# Side-chain chemistry of a minibinder against a Rhodobacterales HEPN domain

A site that mixes exposed hydrocarbon with charged side chains poses a problem of balance: a binder must cover the nonpolar surface without stranding the charges around it. The site studied here lay on a HEPN domain-containing protein from Rhodobacterales, and the binder was a helical, 67-residue minibinder. All structures and binding effects described were predicted by computation, and none was measured experimentally.

Target sequence: MAPRPDPKLADGFLKTARQLIPRRQKPDQAGLRRSISSSYYAMFHALARLCADGLLGTQPAKRSNKAWVEVYRGLAHGECLQACQRAHKVAFPQEIKDFTDSFQQLLTDRERADYDPTARFSKEDALKTLGLAEAAVAALQGVSMRDRRAFAAWVLITSPGAQKARKQA

Starting binder sequence: MDDKEIAKALKRMKDYFRKELDEIFKDVDDDKEIYDFLVRIMDEVEELFDEELKELISLAKKKEKKR

Predicted complex (target, then binder):
């Protein structure tokens, strides 16, 4: 009925972010800004997959794919940010703590890249941001299922997103 | 079961677990105890605190099984 969701969007955003950084051409700001934004979205999609997999399971044939998609789509940037900011309160492994630090940094970088007309970014800035995203996404694959499920629970339930959404609506 | 009903059940589950977590934060500063609570939540997903989410998970498991 509905097509299966694509679980590898994070990898796609990493590839796009790298392709947007020229190797030999003079970089332009739009390309560098899109690269930085794509690096952040790679982390966001990796986190969304972690949450959906944690709650519904990793095997499409053994889970409700409709529920998986609803969890995936239900994540909000601000809720994820708050969960990452507060992650020090939980005994997560270092790989998760590093992911949460990088998430906070890249969300800030993405907001500047998308919306701040006075910001200027170098090729080095875009490469550094991409490197942080690549390392963080890869590190999530190395943590245990137990740790990933704990982090998924933290992200899904600790955020005051309902209160924040009401204030901004 | 449609997407709106699934989203509603997930929101009720989130609100329930958030209330439980907020109570823990009042009395607990131990990062390992908070971690253990998070693992317990995910281990108890199949026993659902909200009847609607129980039905969603149970229906998905039944549909994936063959007789």
């Amino acid at each position: 009925m509905a097509p299966r969701p694509d679980p590898k969007l994070a990898d796609g955003f990493l590839k796009t972010a790298r392709q947007l950084i020229p190797r030999r051409q003079k970089p332009d700001q739009a390309g560098l800004r899109r690269s930085i934004s794509s690096s952040y979205y790679a982390m966001f999609h990796a986190l969304a997959r972690l949450c959906a997999d944690g709650l519904l399971g990793t095997q499409p044939a053994k889970r409700s794919n409709k529920a998986w998609v609803e969890v995936y789509r239900g994540l909000a940037h601000g809720e994820c940010l708050q969960a990452c900011q507060r992650a020090h309160k939980v005994a997560f492994p270092q790989e998760i703590k590093d992911f949460t630090d990088s998430f906070q940094q890249l969300l800030t970088d993405r907001e500047r890249a998308d919306y701040d007309p006075t910001a200027r970014f170098s090729k080095e800035d875009a490469l550094k941001t991409l490197g942080l995203a690549e390392a963080a996404v890869a590190a999530l694959q190395g943590v245990s299922m137990r740790d990933r499920r704990a982090f998924a629970a933290w992200v899904l339930i600790t955020s005051p997103g309902a209160q924040k959404a009401r204030k901004q609506a | 079961m449609d997407d709106k009903e699934i989203a509603k059940a997930l929101k009720r589950m989130k609100d329930y677990f958030r209330k439980e977590l907020d109570e823990i934060f009042k009395d607990v500063d131990d990062d390992k105890e908070i971690y253990d609570f998070l693992v317990r939540i995910m281990d108890e997903v199949e026993e659902l605190f909200d009847e609607e989410l129980k039905e969603l998970i149970s229906l998905a498991k039944k549909k994936e099984k063959k007789r």

Each mutant was made from, and compared with, the baseline, meaning the best design up to that point.

## Contacts along the two binder helices

Y35N replaced a helix 2 tyrosine that lay against the target's Val90, Ala91, Phe92, Arg146 and Ala150 and hydrogen-bonded to its Asp147. Predicted affinity was lower, and the mutant could not be placed reliably on the target. Asparagine can form hydrogen bonds, but it probably lacked both the reach and the broad ring surface of tyrosine.

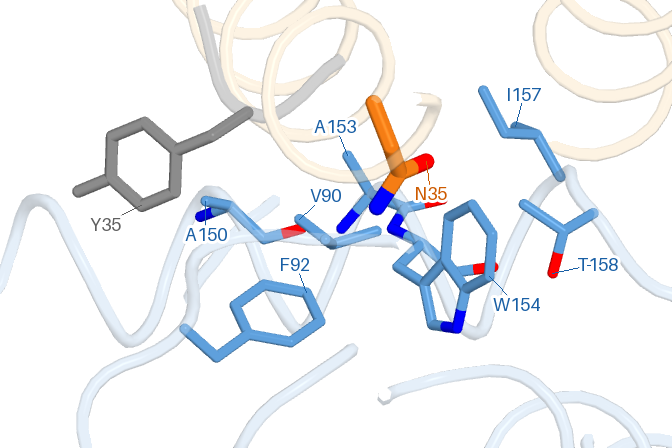
Y35N laid onto the baseline pose near target Val90, Phe92 and Ala150, with the old side chain gray, the new one orange and target residues blue. The close-ups each come from a single predicted structure, whose polar contacts are dashed; only those that persist from model to model count as bonds in the text.

M13A shortened a helix 1 methionine that rested on the target's Leu55. This also lowered predicted affinity. No dependable binding arrangement emerged, plausibly because a lone methyl group could not bridge the distance to the leucine.

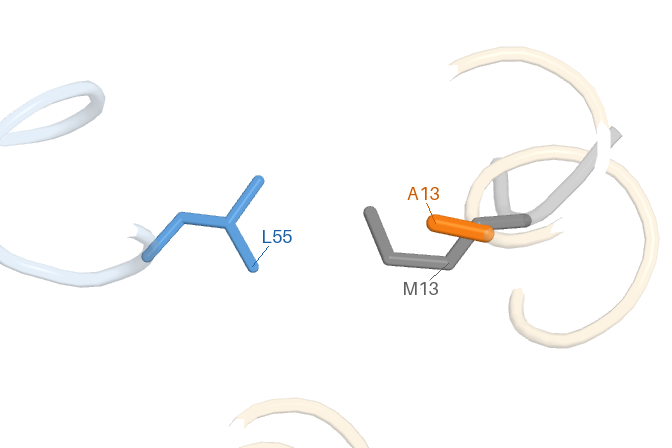
M13A beside target Leu55.

Binder Leu21, farther along helix 1, touched the target's Ile157 and was exchanged for its isomer in L21I. The mutant had lower predicted affinity and an uncertain position on the target. Isoleucine branches closer to the backbone, which may have spoiled the fit or strained the helix despite its equal size.

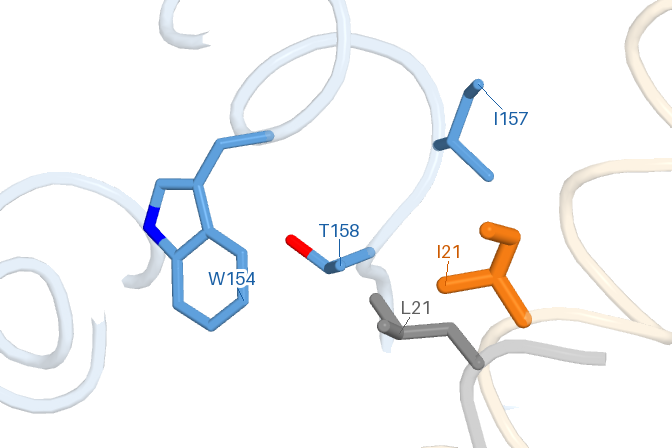
L21I with target Trp154, Ile157 and Thr158.

V39E put an acid in helix 2 where valine had leaned on the target's Arg146. Predicted affinity fell, and the model settled on no trustworthy complex. Although glutamate might have paired with arginine, the valine perhaps served better as nonpolar cover, and binder Asp36 already supplied a salt bridge to that residue.

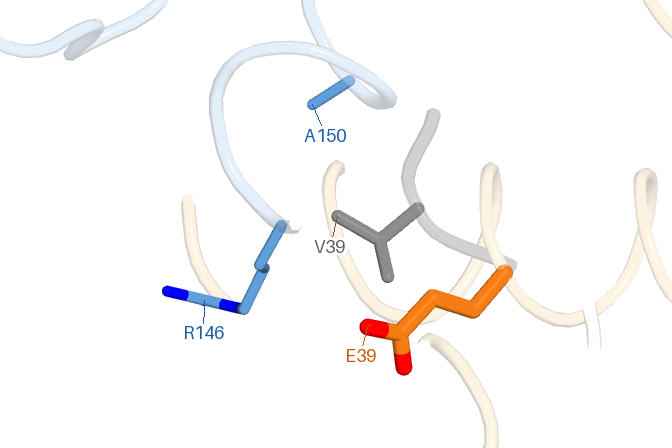
V39E near target Arg146 and Ala150.

In I6L, the mutation fell on a helix 1 isoleucine that sat against the target's Lys66, Ala67 and Glu70. The result was lower predicted affinity, with no well-defined pose. The shape of isoleucine may have better matched the alanine and the hydrocarbon stems of its charged neighbors.

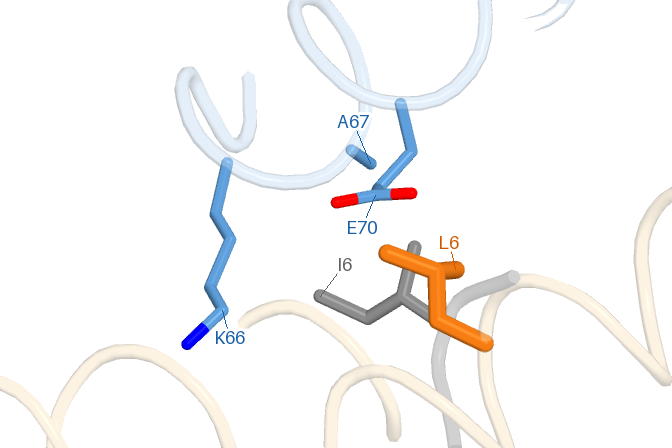
I6L against target Lys66, Ala67 and Glu70.

F17Y added a hydroxyl to a helix 1 ring that contacted the target's Ile157. Predicted affinity was essentially unchanged, and phenylalanine was retained. Tyrosine made the same contact, suggesting that the ring did the work while the hydroxyl found no target partner.

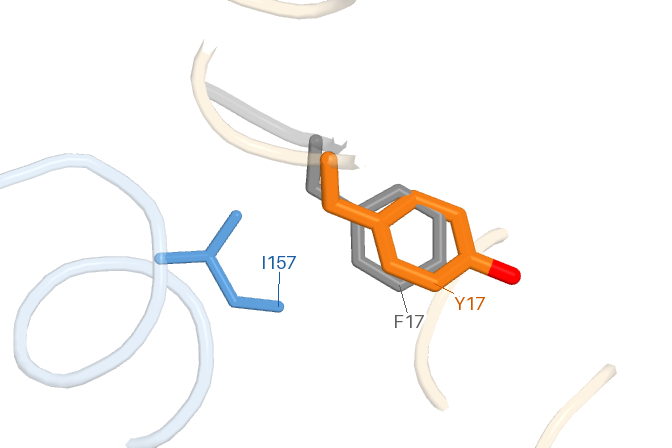
F17Y beside target Ile157.

I34F enlarged a helix 2 residue that packed against Val90 in a target loop. Predicted affinity dropped, and the binder's placement became doubtful. A rigid aromatic ring was possibly too bulky for the space beside that loop.

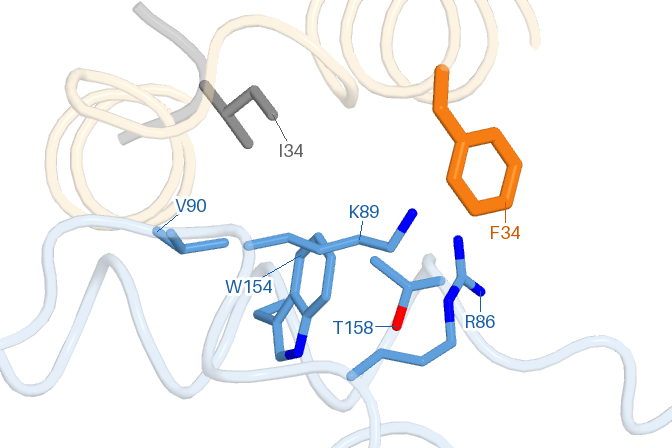
I34F laid onto the baseline pose among target Arg86, Lys89, Val90 and Trp154.

L10G removed the helix 1 side chain that met the target's Glu70 and Val71. The mutant was predicted to have lower affinity and yielded no credible docked structure. Glycine offers no side chain for packing and tends to destabilize helices, and either effect could have been responsible.

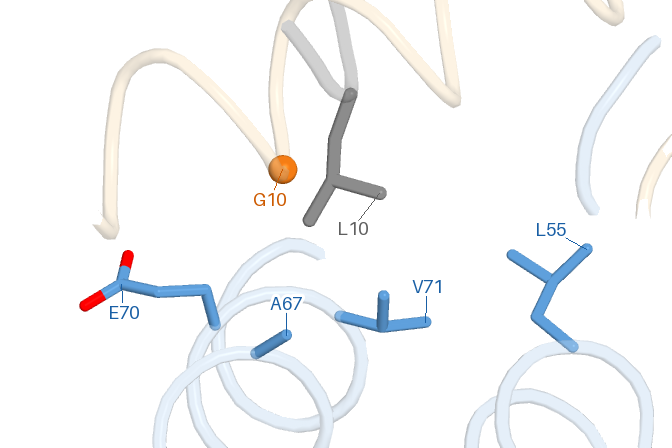
L10G facing target Leu55, Ala67, Glu70 and Val71.

K14L replaced a helix 1 lysine that formed a salt bridge with the target's Glu79 and touched its Leu156. Predicted affinity was higher, and this mutant became the baseline. Leu14 contacted both Leu156 and Ile157, while binder Lys32 picked up a contact with the target's Ala91. Burying nonpolar surface was apparently worth more here than the ion pair, whose partners would also have been well solvated apart.

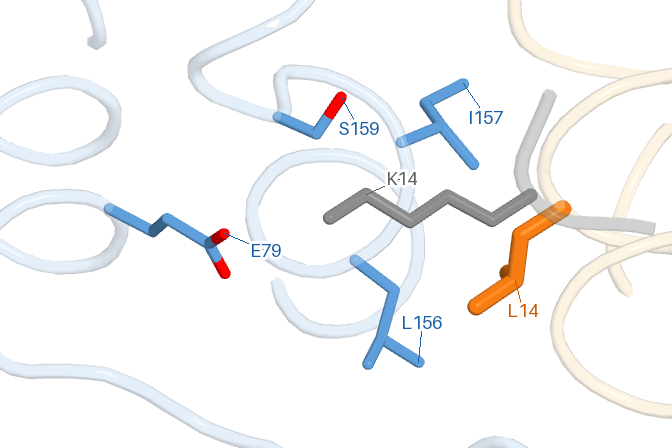
K14L with target Glu79, Leu156 and Ile157.

## The ends and middle of helix 2

L53V altered a leucine toward the C-terminal end of helix 2 that had no persistent contact with the target. Predicted affinity stayed about level, so the baseline kept leucine. Valine did not engage the target either, consistent with a position then outside the interface.

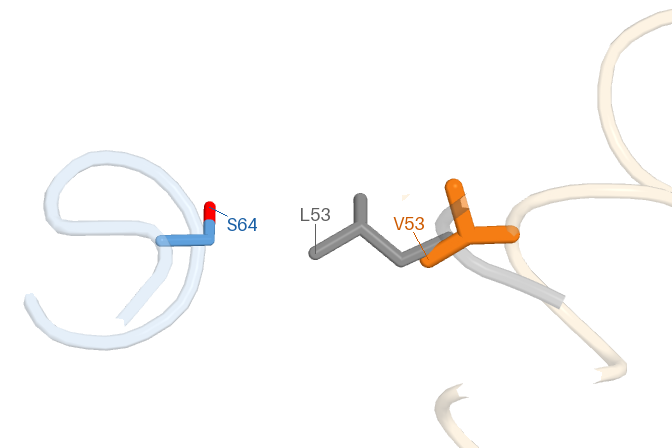
L53V near target Ser64.

At the other end of the helix, D31P replaced an aspartate that touched the target's Val90 and Ala91 and shared a backbone-to-backbone hydrogen bond with Ala91. Predicted affinity rose, and the mutation was carried forward. Pro31 preserved these interactions and added packing against the target's Lys89, although binder Lys32 lost its contact with Ala91. Proline is well accommodated at the start of a helix, where it may have stiffened the backbone while presenting a nonpolar ring to the loop.

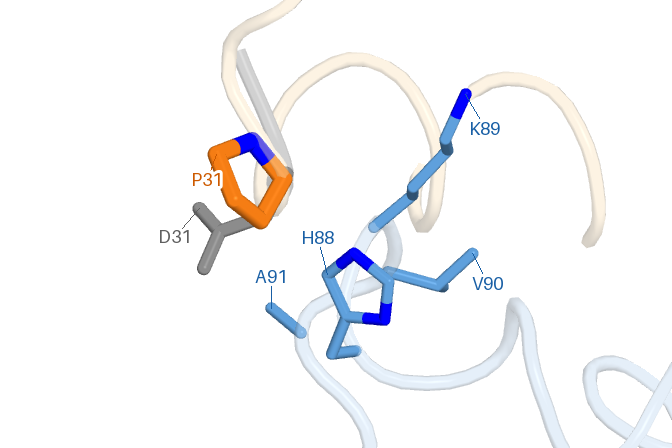
D31P against the target's His88, Lys89, Val90 and Ala91.

M42Q changed a mid-helix methionine that nestled among the target's Gly54, Leu55, Arg149 and Ala153, with a backbone hydrogen bond linking it to Arg149. Predicted affinity was far lower, and no convincing complex was obtained. Glutamine is similar in length, so the likely penalty was placing a polar amide in a largely nonpolar recess.

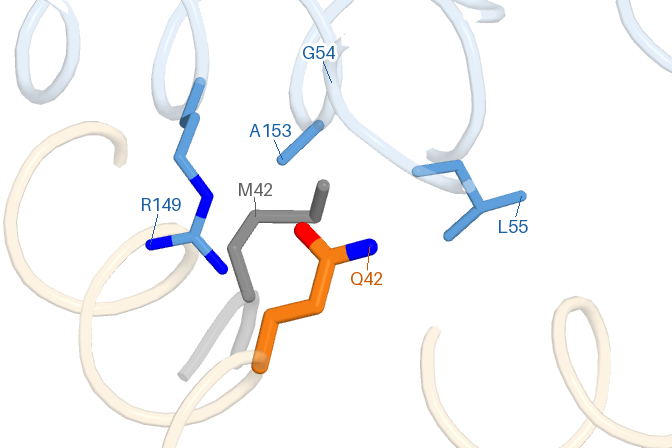
M42Q laid onto the baseline pose among target Gly54, Leu55, Arg149 and Ala153.

## Helix 1 at and around the Leu156–Ile157 patch

The double mutant D15K/I24L changed two helix 1 residues, neither in steady contact with the target. Its predicted affinity was higher, and both mutations entered the baseline. The new side chains also stayed clear of the target, so the contacts did not explain the gain. Altered charge or helix stability might have contributed, but neither mutation could be credited separately.

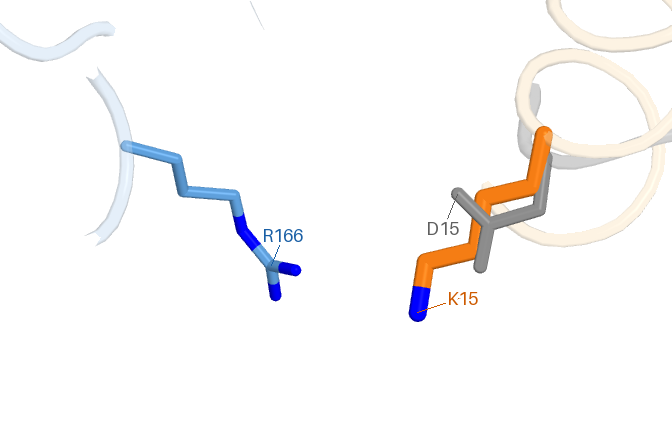
D15K shown with target Arg166.

L14K returned lysine to the position where leucine had been packing against the target's Leu156 and Ile157. Predicted affinity declined, and leucine stayed. The lysine only grazed those two residues, and contact with the target's Glu70 passed from binder Ala7 to Leu10. Together with K14L, this suggested that the patch preferred a hydrophobic partner in both sequence backgrounds.

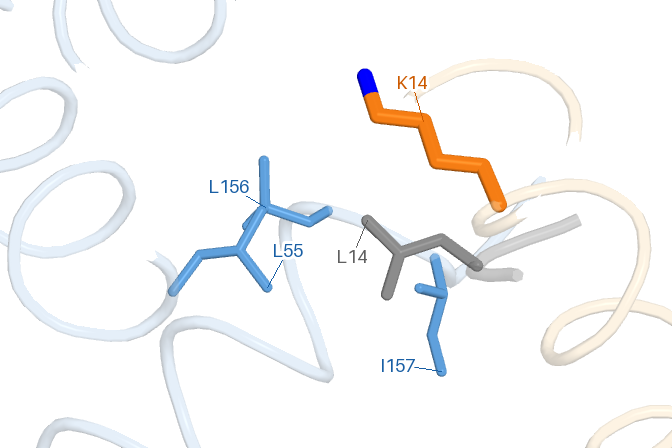
L14K near target Leu55, Leu156 and Ile157.

## The target-facing side of helix 2

V45M lengthened a binder residue that touched the target's Leu55. Predicted affinity was much higher, making this the new baseline. Met45 reached the target's Ala153 and Ile157, while binder Phe49 came to rest on Leu55 and Ala67. Binder Met1 gained a backbone hydrogen bond with the target's Lys66, whereas the Met42–Arg149 hydrogen bond and the Ala7–Glu70 contact disappeared. The long, flexible side chain probably filled space that valine could not, and may have helped helix 2 seat more fully.

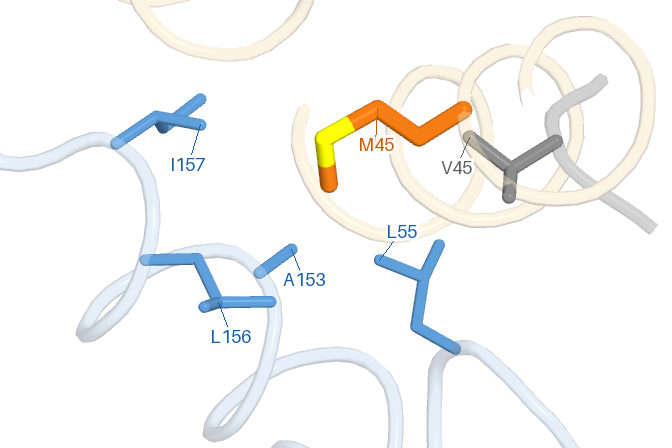
V45M among target Leu55, Ala153, Leu156 and Ile157.

Y35L revisited the binder tyrosine, which still contacted the target's Val90, Ala91, Phe92, Arg146 and Ala150 and hydrogen-bonded to Asp147. Predicted affinity fell steeply, and the baseline stood. The binder shifted, leaving Leu35 without a lasting target contact. Distant interactions were lost too: binder Met1 with Lys66, Phe49 with Leu55, and Leu53 with Ala67. Since neither asparagine nor leucine could stand in, tyrosine seemed to anchor the pose through its ring, its hydroxyl or both.

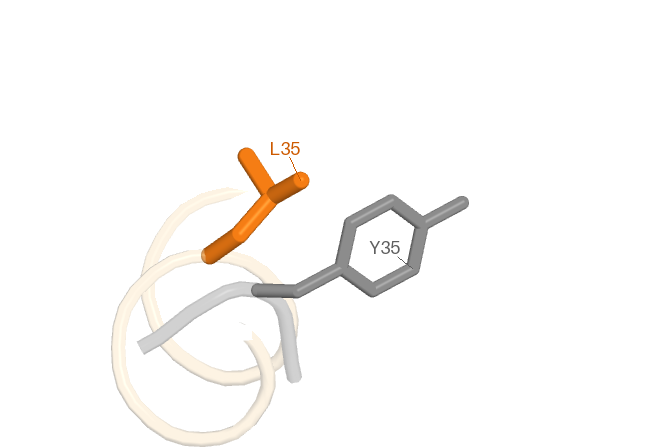
Y35L with the baseline binder laid onto the new pose, and no target residue near enough to be drawn.

## The assembled interface

The best design overall carried K14L/D15K/I24L/D31P/V45M. Its predicted affinity was far higher than that of the starting binder, and its interface was modelled with confidence.

Final binder sequence: MDDKEIAKALKRMLKYFRKELDELFKDVDDPKEIYDFLVRIMDEMEELFDEELKELISLAKKKEKKR

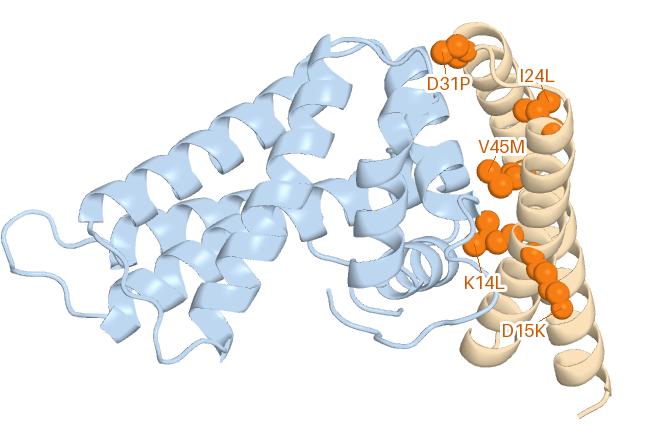
The whole final complex, with the target pale blue, the binder pale orange and side chains that differ from the start as orange spheres.

The predictions favored a continuous nonpolar face over the target's Leu55, Ala153, Leu156 and Ile157. On the binder, this meant methionine at positions 13, 42 and 45, leucine at 14 and 21, and an aromatic ring at 17. Beside the target's Val90–Phe92 loop, they favored Tyr35, a compact Ile34 and proline at position 31. Binder Ile6 and Leu10 covered the target helix bearing Ala67 and Val71, and Val39 suited the surface of Arg146.

Charged partners flanked this face in the final model, with binder Arg18 paired to the target's Glu79, and Asp43 and Glu46 to its Arg149, although these pairs were not tested by mutation. The predictions disfavored polar or charged replacements at positions 14, 39 and 42, truncation at 10 and 13, altered branching at 6 and 21, and aromatic bulk at 34. The steepest predicted losses came from putting glutamine in place of Met42 and leucine in place of Tyr35.